Biochemist: The target is a DUF3783 domain-containing protein from Deferribacter, possibly just one domain of it, and the binder is a nanobody.

Target: MSGKKVLACGLDGEQKDLLMDLCSQKGFDYIFAYRNQDDLLIKDILNGAGNFEKGDIHSEVLIMFAGAEQNEIIDFIESYKKVDLPKPLFCMVTEHNLNWSLKELLDHLVKEREEVKRYMQNRNNNK

Starting nanobody: EVQLVESGGGLVQAGGSLRLSCVASGISIRYGWMAWYRQPPGNERDWVATIYLETIEYADSVKGRFTVSRDNAKNTLYLQMNSLEPEDTATYYCWDFQEAIWGQGTLVTVSS

The two are predicted to dock like this:
Amino acid sequence: MSGKKVLACGLDGEQKDLLMDLCSQKGFDYIFAYRNQDDLLIKDILNGAGNFEKGDIHSEVLIMFAGAEQNEIIDFIESYKKVDLPKPLFCMVTEHNLNWSLKELLDHLVKEREEVKRYMQNRNNNK
Amino acid sequence: EVQLVESGGGLVQAGGSLRLSCVASGISIRYGWMAWYRQPPGNERDWVATIYLETIEYADSVKGRFTVSRDNAKNTLYLQMNSLEPEDTATYYCWDFQEAIWGQGTLVTVSS
């Protein structure tokens, strides 16, 4: 596989087109993953396993970076914000999360977001 | 509103040390995917270091001299800079990958 890649979930057809255009502009390959791949490992999805274009889309939007350098990721994200795309869960591939299932990854990221929300709400409850 | 505010910059002689702070508000840095960048005068921003959970990566030019840490209680990311060289002169910025925001920067000037 060539260098840098984006794994994306949760985008509808028009949104997928926008992401594909951005990926082309920035030199990223892309993979769209669907609910029918929830039990597959991230590493296997990145290698093309279970790539059926007719899966249901996730309710959460994920943008996961693989094989990109830090400057490339920041440049991509800054451009992403200028495109009419929903705010996603951003993450990157690590040695550990490559061995998680897609469902495990998404559940983990959602849990972190909810913990942050509770923390920020508790800090504001003084009023 | 999410904000990142850097501080701790200043004038220092070569060989000296500084600690930069990046205080986050509106988000928690606990699970933060964050980076330090620097922009030398008249040049592009250069990557310095990235922290993601327990993993920290450094640019070759700063390895062994700079250390990133975080204090979750203070919601603050630190950059400890030791053995400073004139080439380290730059405005230093912190970045949060998830919120896709930069701080406003803090100027570090290293005199020979």

Where is the site?

Structural biologist: It spans the target's helix from Gln70 to Lys81, a stretch from Lys87 to Asn97 that includes a strand, and a helical face from Leu109 to Met120. Numbering is sequential along each chain, without an antibody scheme. Structures and binding effects here are all computed estimates, not measurements. Each variant is compared with the parent, the best design so far.

Biochemist: Take glutamate in place of Gly26, histidine in place of Tyr31, asparagine in place of Glu99 and leucine in place of Ile101. Tyr31 packs against target Glu112 and hydrogen-bonds to Glu115, Glu99 forms a salt bridge with target Lys87, and the others make only glancing contact. What happens to affinity?

Structural biologist: Predicted affinity falls, so the parent stays. His31 hardly reaches the glutamates, and Asn99 keeps a hydrogen bond to Lys87 without the charge pairing. Losing the tyrosine's reach may matter, but these replacements can't be judged separately.

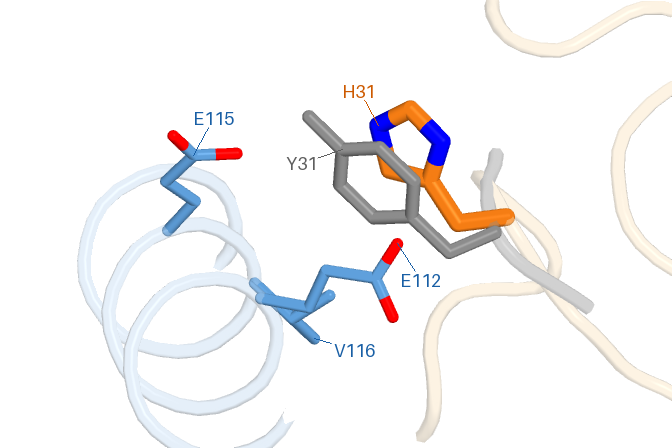
Histidine in place of Tyr31 near target Glu112 and Glu115, with the old side chain gray, the new one orange and target residues blue. In every panel, a dashed line is a polar contact in that particular model; some don't hold up in repeat predictions, and the text doesn't count them.

Biochemist: Tell me whether arginine in place of Glu99, the CDR3 partner of target Lys87, binds better or worse.

Structural biologist: Far worse, in the prediction. Arg99 gains a backbone hydrogen bond to target Lys81 but brings positive charge close to Lys87, and neighboring Gln98 loses its bond to the backbone of target Pro88. Repulsion probably unsettles the loop.

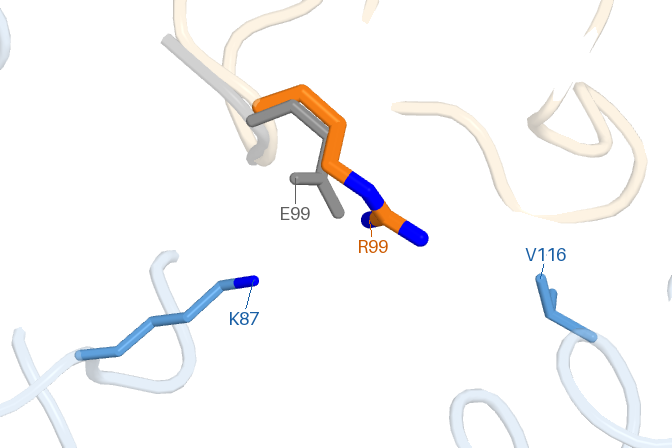
Arginine in place of Glu99, with target Lys87 and Val116.

Biochemist: Met34 in CDR1 has no lasting target contact. Does the variant with leucine in its place bind less well?

Structural biologist: No, it is expected to bind about as well, and the parent stands. Leucine also stays clear of the target, which presumably makes this conservative swap easy to tolerate.

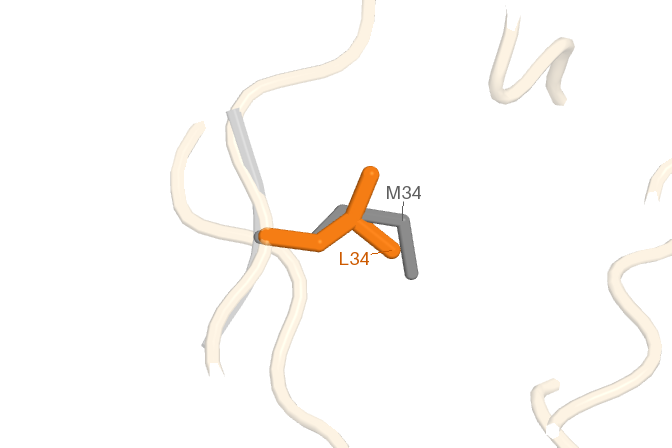
Leucine in place of Met34, with no target residue close enough to draw.

Biochemist: Thr50 in CDR2 lies against target Gln70 and hydrogen-bonds to it. Does isoleucine in its place improve affinity?

Structural biologist: No, computed affinity drops. Isoleucine keeps the packing but has no hydroxyl for the bond. Although binder Glu57 now bonds to Gln70, that amide seems to prefer a small polar neighbor at position 50.

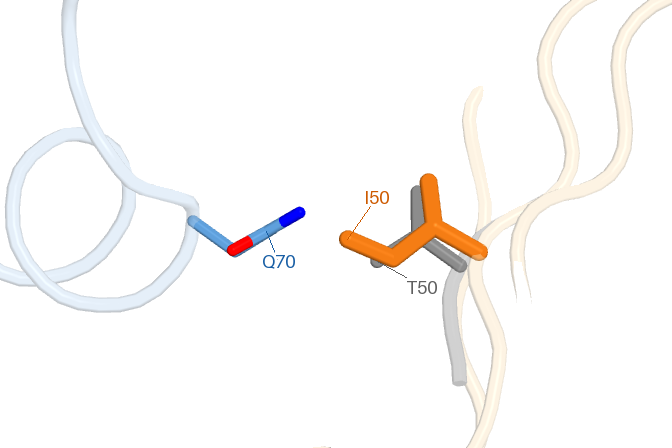
Isoleucine in place of Thr50, beside target Gln70.

Biochemist: Rank glutamine in place of Tyr52 against the parent, where that CDR2 ring rests on target Met92 and Thr94.

Structural biologist: The parent is predicted to bind more strongly. Glutamine only grazes those residues and target Cys91. A flexible polar chain probably covers this largely nonpolar patch less well than a flat ring.

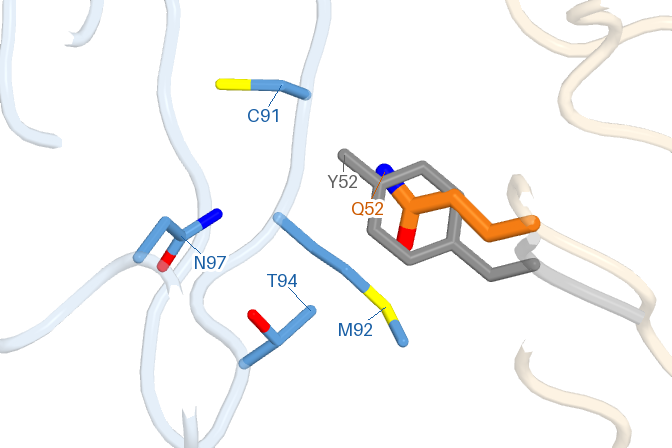
Glutamine in place of Tyr52, near target Cys91, Met92 and Thr94.

Biochemist: Ser28 in CDR1 sits against target Val116 and Tyr119. What does leucine in its place do to affinity?

Structural biologist: It raises predicted affinity, and this variant becomes the parent. Leucine has the same partners but likely buries more of their hydrophobic surface. Binder Trp33 also picks up target Phe65, though that happens in unimproved variants too.

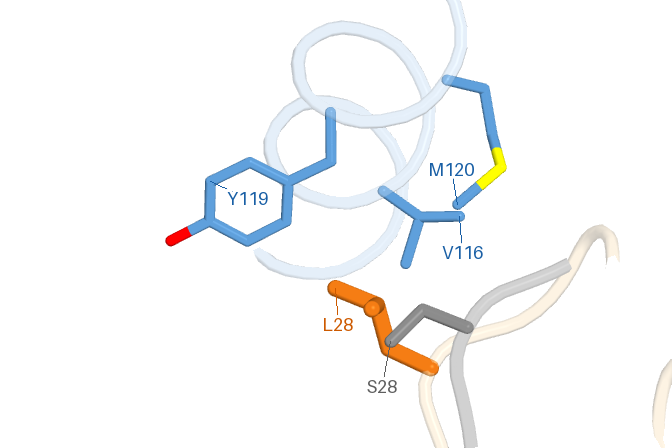
Leucine in place of Ser28, with target Val116, Tyr119 and Met120.

Biochemist: Trp95 in CDR3 contacts target Ile74, Ile77 and Glu78. With methionine in its place, is binding better or worse?

Structural biologist: Better, as modelled, so Met95 joins Leu28 in the parent. Methionine touches only Ile74, but binder Trp33 now reaches Ile77, while binder Tyr37 and Glu57 hydrogen-bond to target Gln70, the tyrosine to its backbone. Despite some lost packing, removing the bulky ring may let the neighbors settle against the helix.

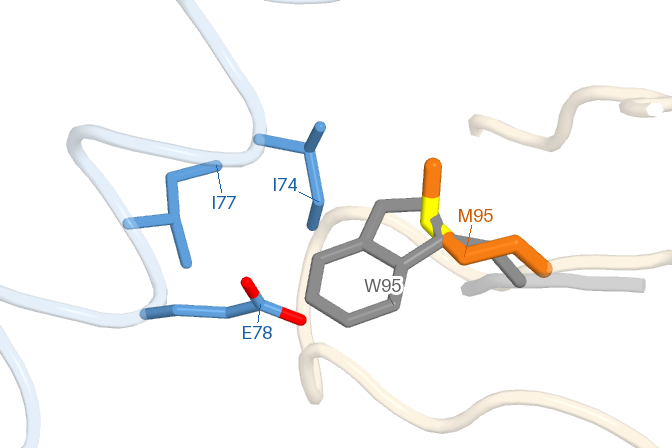
Methionine in place of Trp95, facing target Ile74, Ile77 and Glu78.

Biochemist: So Glu57 in CDR2 now bonds to target Gln70. Does glycine in place of Glu57 weaken binding?

Structural biologist: No, predicted binding is about equal, and the parent is kept. The contact disappears, so it probably contributes little, as is common for hydrogen bonds that compete with water.

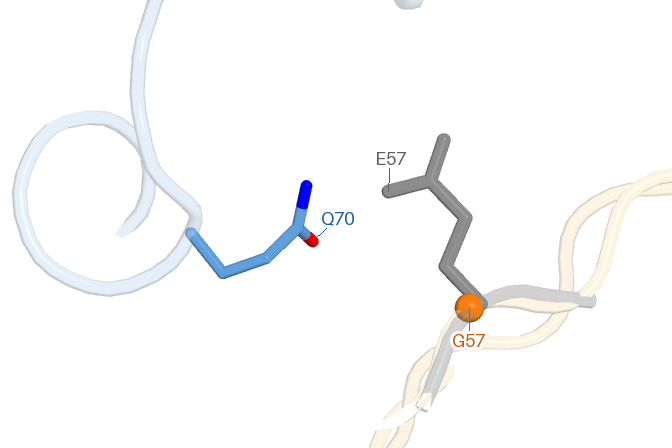
Glycine in place of Glu57, near target Gln70.

Biochemist: Does tyrosine in place of Leu28, which lies on target Val116 and Tyr119, improve affinity?

Structural biologist: No, computed affinity holds steady, and leucine stays. Tyrosine covers the same residues. The patch appears to favor a substantial hydrophobic surface, whether aliphatic or aromatic.

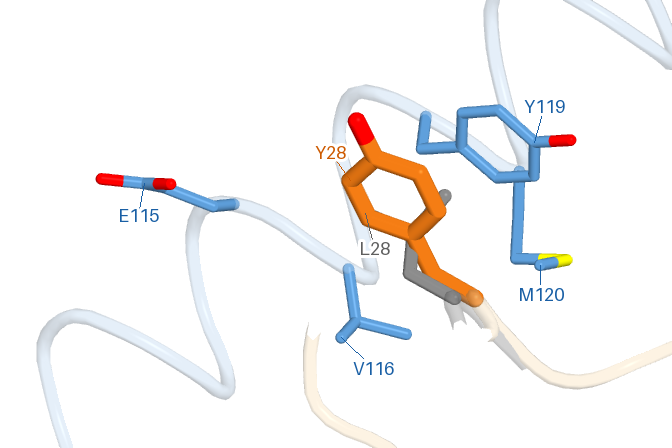
Tyrosine in place of Leu28, with target Val116 and Tyr119.

Biochemist: Ala100 in CDR3 just brushes target Ile74, Ile77, Glu78 and Lys81. Which binds more strongly, the parent or a variant with tyrosine in its place?

Structural biologist: The parent, by prediction. Tyrosine packs against those residues and hydrogen-bonds to Glu78, but binder Trp102 loses its own bond to Glu78. Binder Glu99 also loses a backbone bond to Lys81, and Tyr37 its bond to target Gln70. The ring seems to make room at its neighbors' expense.

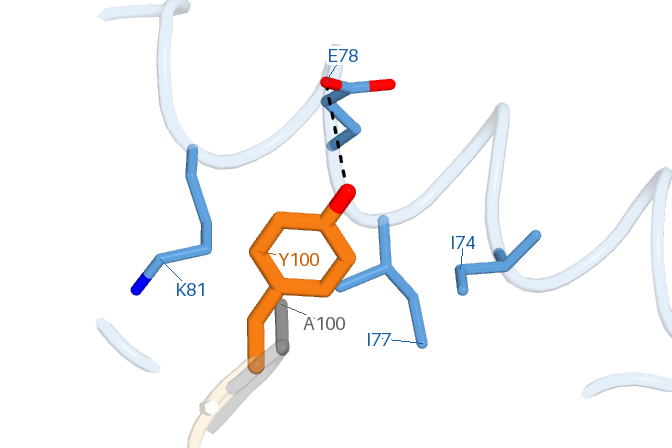
Tyrosine in place of Ala100, against target Ile74, Ile77, Glu78 and Lys81.

Biochemist: What does valine in place of Met95, which rests on target Ile74, do to affinity?

Structural biologist: It leaves predicted affinity about where it is, so methionine remains. Valine scarcely reaches Ile74, which suggests that shedding tryptophan's bulk matters more here than close packing.

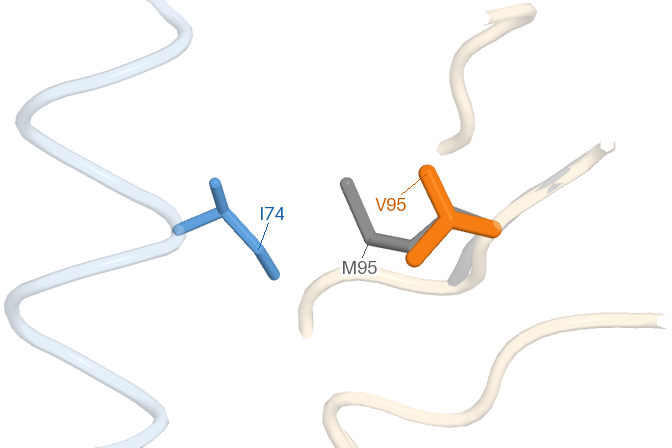
Valine in place of Met95, near target Ile74.

Biochemist: Glu99 has its salt bridge to target Lys87 and a backbone bond to Lys81. Tell me whether serine in its place binds better or worse.

Structural biologist: Neither; modelled binding is about equal, and the parent stays. Serine loses both interactions, while binder Ala100 settles against Lys81. The salt bridge therefore looks dispensable, and arginine's penalty more likely comes from its charge or size.

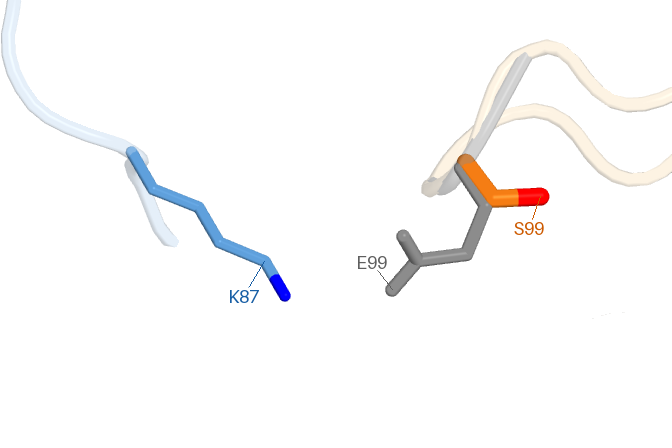
Serine in place of Glu99, near target Lys87.

Biochemist: Consider phenylalanine in place of Trp33, serine in place of Thr50, leucine in place of Phe97 and methionine in place of Ala100. Trp33 spans target Phe65, Ile73, Ile77 and Phe90 through Met92, and Phe97 covers target Ile73, Ile74 and Ile77. Thr50 bonds to target Gln70, and Ala100 skims that helix. Does this variant bind less well?

Structural biologist: Yes, far less well in the prediction, and the binder shifts position. Phe33 leaves Phe65, Phe90 and Cys91 and leans toward the helix, while Leu97 loses Ile73. Ser50 keeps its bond, and Met100 contacts Ile77 and target Lys81. Shrinking both central aromatics may undo the fit, though no single replacement can be blamed.

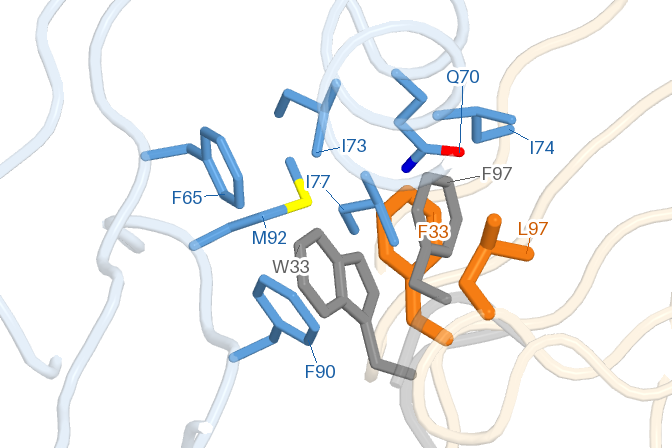
Phenylalanine in place of Trp33 and leucine in place of Phe97, with target Phe65, Ile73, Ile74, Ile77, Phe90 and Met92.

Biochemist: Glu54 in CDR2 only grazes target His96. Does methionine in its place improve affinity?

Structural biologist: No, expected affinity is much the same, so the parent stands. Methionine finds no stable contact, and this position probably lies too far out on the rim to matter much.

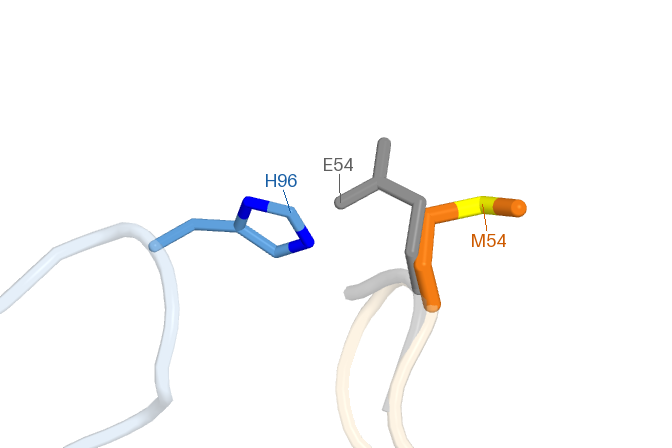
Methionine in place of Glu54, near target His96.

Biochemist: Rank tryptophan in place of Ile27, a CDR1 residue in slight contact with target Met120, against the parent.

Structural biologist: The parent is predicted to be stronger. Tryptophan makes the same marginal contact, so the interface doesn't explain the loss. Its bulk might disturb the loop itself.

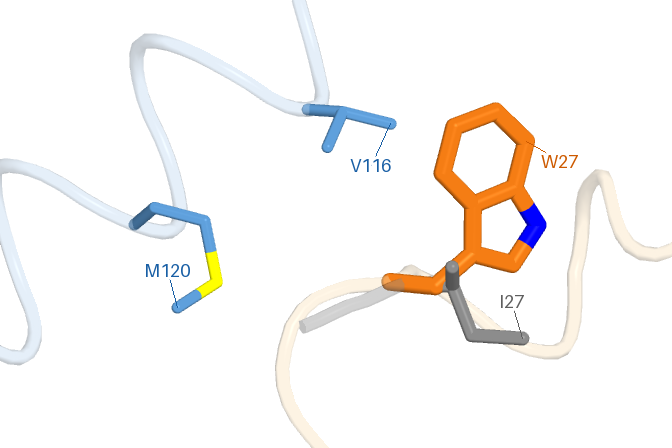
Tryptophan in place of Ile27, near target Val116 and Met120.

Biochemist: What happens to affinity with glutamine in place of Ala100, which skims the target helix from Ile74 to Lys81?

Structural biologist: Computed affinity falls. Glutamine packs against target Ile77 and Lys81, but binder Trp33 and Phe97 both lose Ile77, and Tyr37 loses its bond to target Gln70. As with tyrosine, a larger side chain here appears to displace more useful contacts.

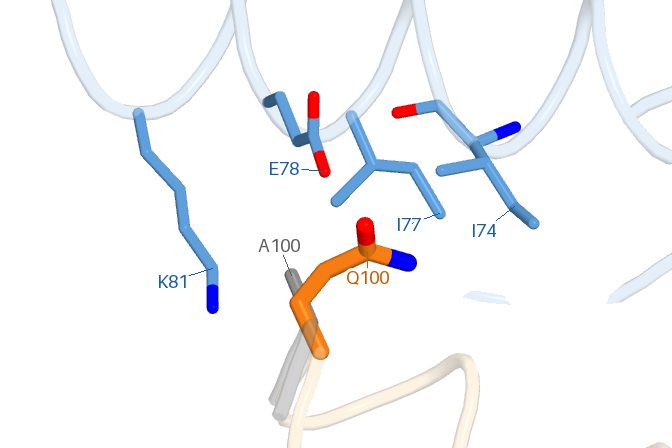
Glutamine in place of Ala100, with target Ile74, Ile77, Glu78 and Lys81.

Biochemist: Trp33 in CDR1 bridges target Phe65, Ile73, Ile77, Phe90, Cys91 and Met92. Is binding better or worse with isoleucine in its place?

Structural biologist: Far worse, as modelled. Isoleucine retains only Cys91 and Met92. Being hydrophobic is apparently not enough, and the broad indole ring is probably needed to fill the space between helix and strand.

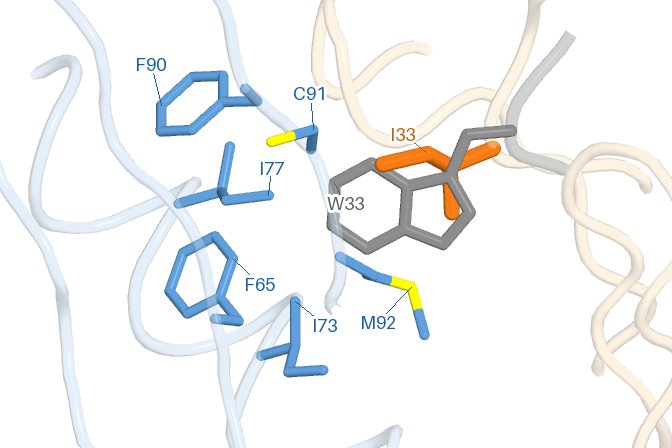
Isoleucine in place of Trp33, with target Phe65, Ile73, Ile77, Phe90, Cys91 and Met92.

Biochemist: Take lysine in place of Gly26, valine in place of Ile27, methionine in place of Phe97 and glutamate in place of Gln98. The first two brush target Met120, and Phe97 covers target Ile73, Ile74 and Ile77. Gln98 lies on target Phe90 and bonds to the backbones of Pro88 and Phe90. Does this variant bind less well?

Structural biologist: Yes, predicted binding is much weaker. Positions 26 and 27 stay peripheral, Met97 loses Ile77, and Glu98 keeps its packing but loses the backbone bonds. Unlike an amide, a carboxylate cannot donate a hydrogen bond to a backbone carbonyl. That could be costly, though its share isn't isolated.

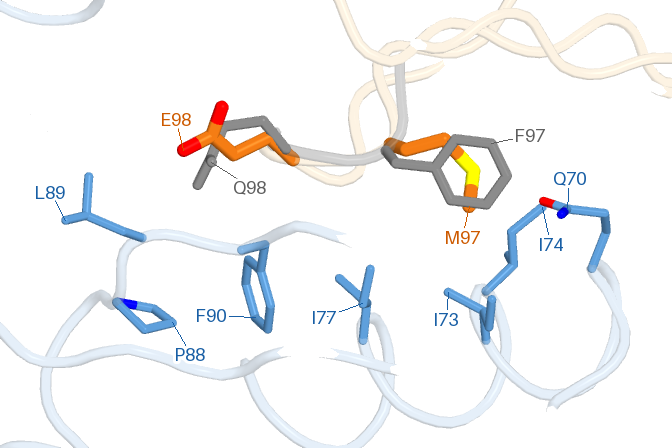
Methionine in place of Phe97 and glutamate in place of Gln98, with target Ile73, Ile74, Ile77, Pro88 and Phe90.

Biochemist: Consider leucine in place of Met34, histidine in place of Thr55, leucine in place of Met95 and tyrosine in place of Phe97. Met34 is away from the target, Thr55 grazes target Thr94, Met95 touches target Ile74, and Phe97 covers target Ile73, Ile74 and Ile77. Does affinity improve?

Structural biologist: Yes, predicted affinity improves, and all four carry forward. His55 packs against target Met92 and Thr94 and hydrogen-bonds to Glu95. Tyr97 keeps the isoleucine contacts and adds a bond to target Gln70, while Leu95 stays on Ile74. Binder Tyr37 loses a bond to target Asn71. Leu34 still makes no contact and was neutral alone, so His55 and Tyr97 are plausible contributors, but neither is isolated.

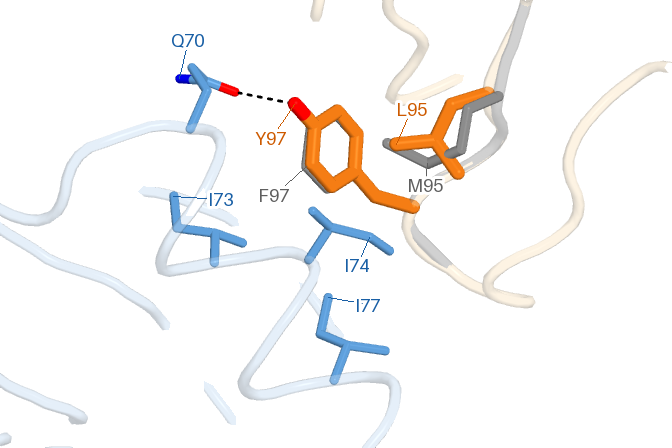
Tyrosine in place of Phe97 and leucine in place of Met95, with target Gln70, Ile73, Ile74 and Ile77.

Biochemist: Which design is best overall?

Structural biologist: That one, carrying Leu28, Leu34, His55, Leu95 and Tyr97. It is predicted to bind far better than the starting nanobody, and its interface is modelled with confidence.

Final nanobody: EVQLVESGGGLVQAGGSLRLSCVASGILIRYGWLAWYRQPPGNERDWVATIYLEHIEYADSVKGRFTVSRDNAKNTLYLQMNSLEPEDTATYYCLDYQEAIWGQGTLVTVSS

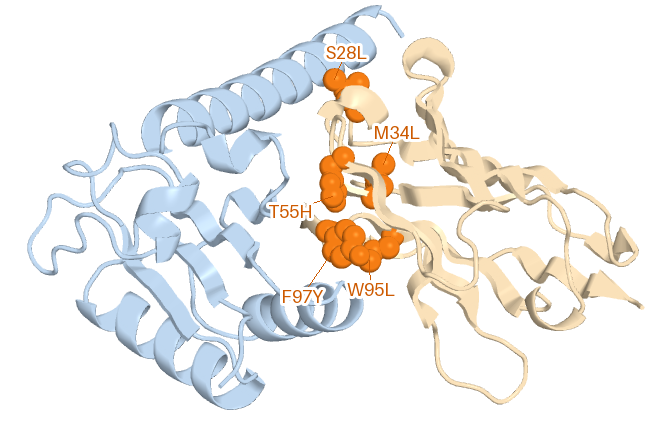
The final complex, with the target pale blue, the binder pale orange and side chains that differ from the start as orange spheres.

Biochemist: What does this target want from a binder?

Structural biologist: The predictions favor a hydrophobic core built on binder Trp33, wedged between the target's helix and strand. Around it they favor a ring at 52 over target Met92 and a substantial hydrophobic side chain at 28 on target Val116 and Tyr119. Position 95 does best with a modest nonpolar residue, 100 with little bulk, and 50 with a hydroxyl for target Gln70.

The evidence comes only from combined replacements for an aromatic at 97 on the target's isoleucines, tyrosine at 31 against target Glu115, histidine at 55 near target Glu95, and glutamine at 98 along the target's backbone. Binder positions 34, 54 and 57 tolerate the replacements tried, and 99 accepts serine.

The predictions disfavor shrinking Trp33, putting arginine beside target Lys87, and adding bulk at binder positions 27 or 100, or restoring it at 95. A new contact seems worthwhile only if the neighboring residues keep their fit.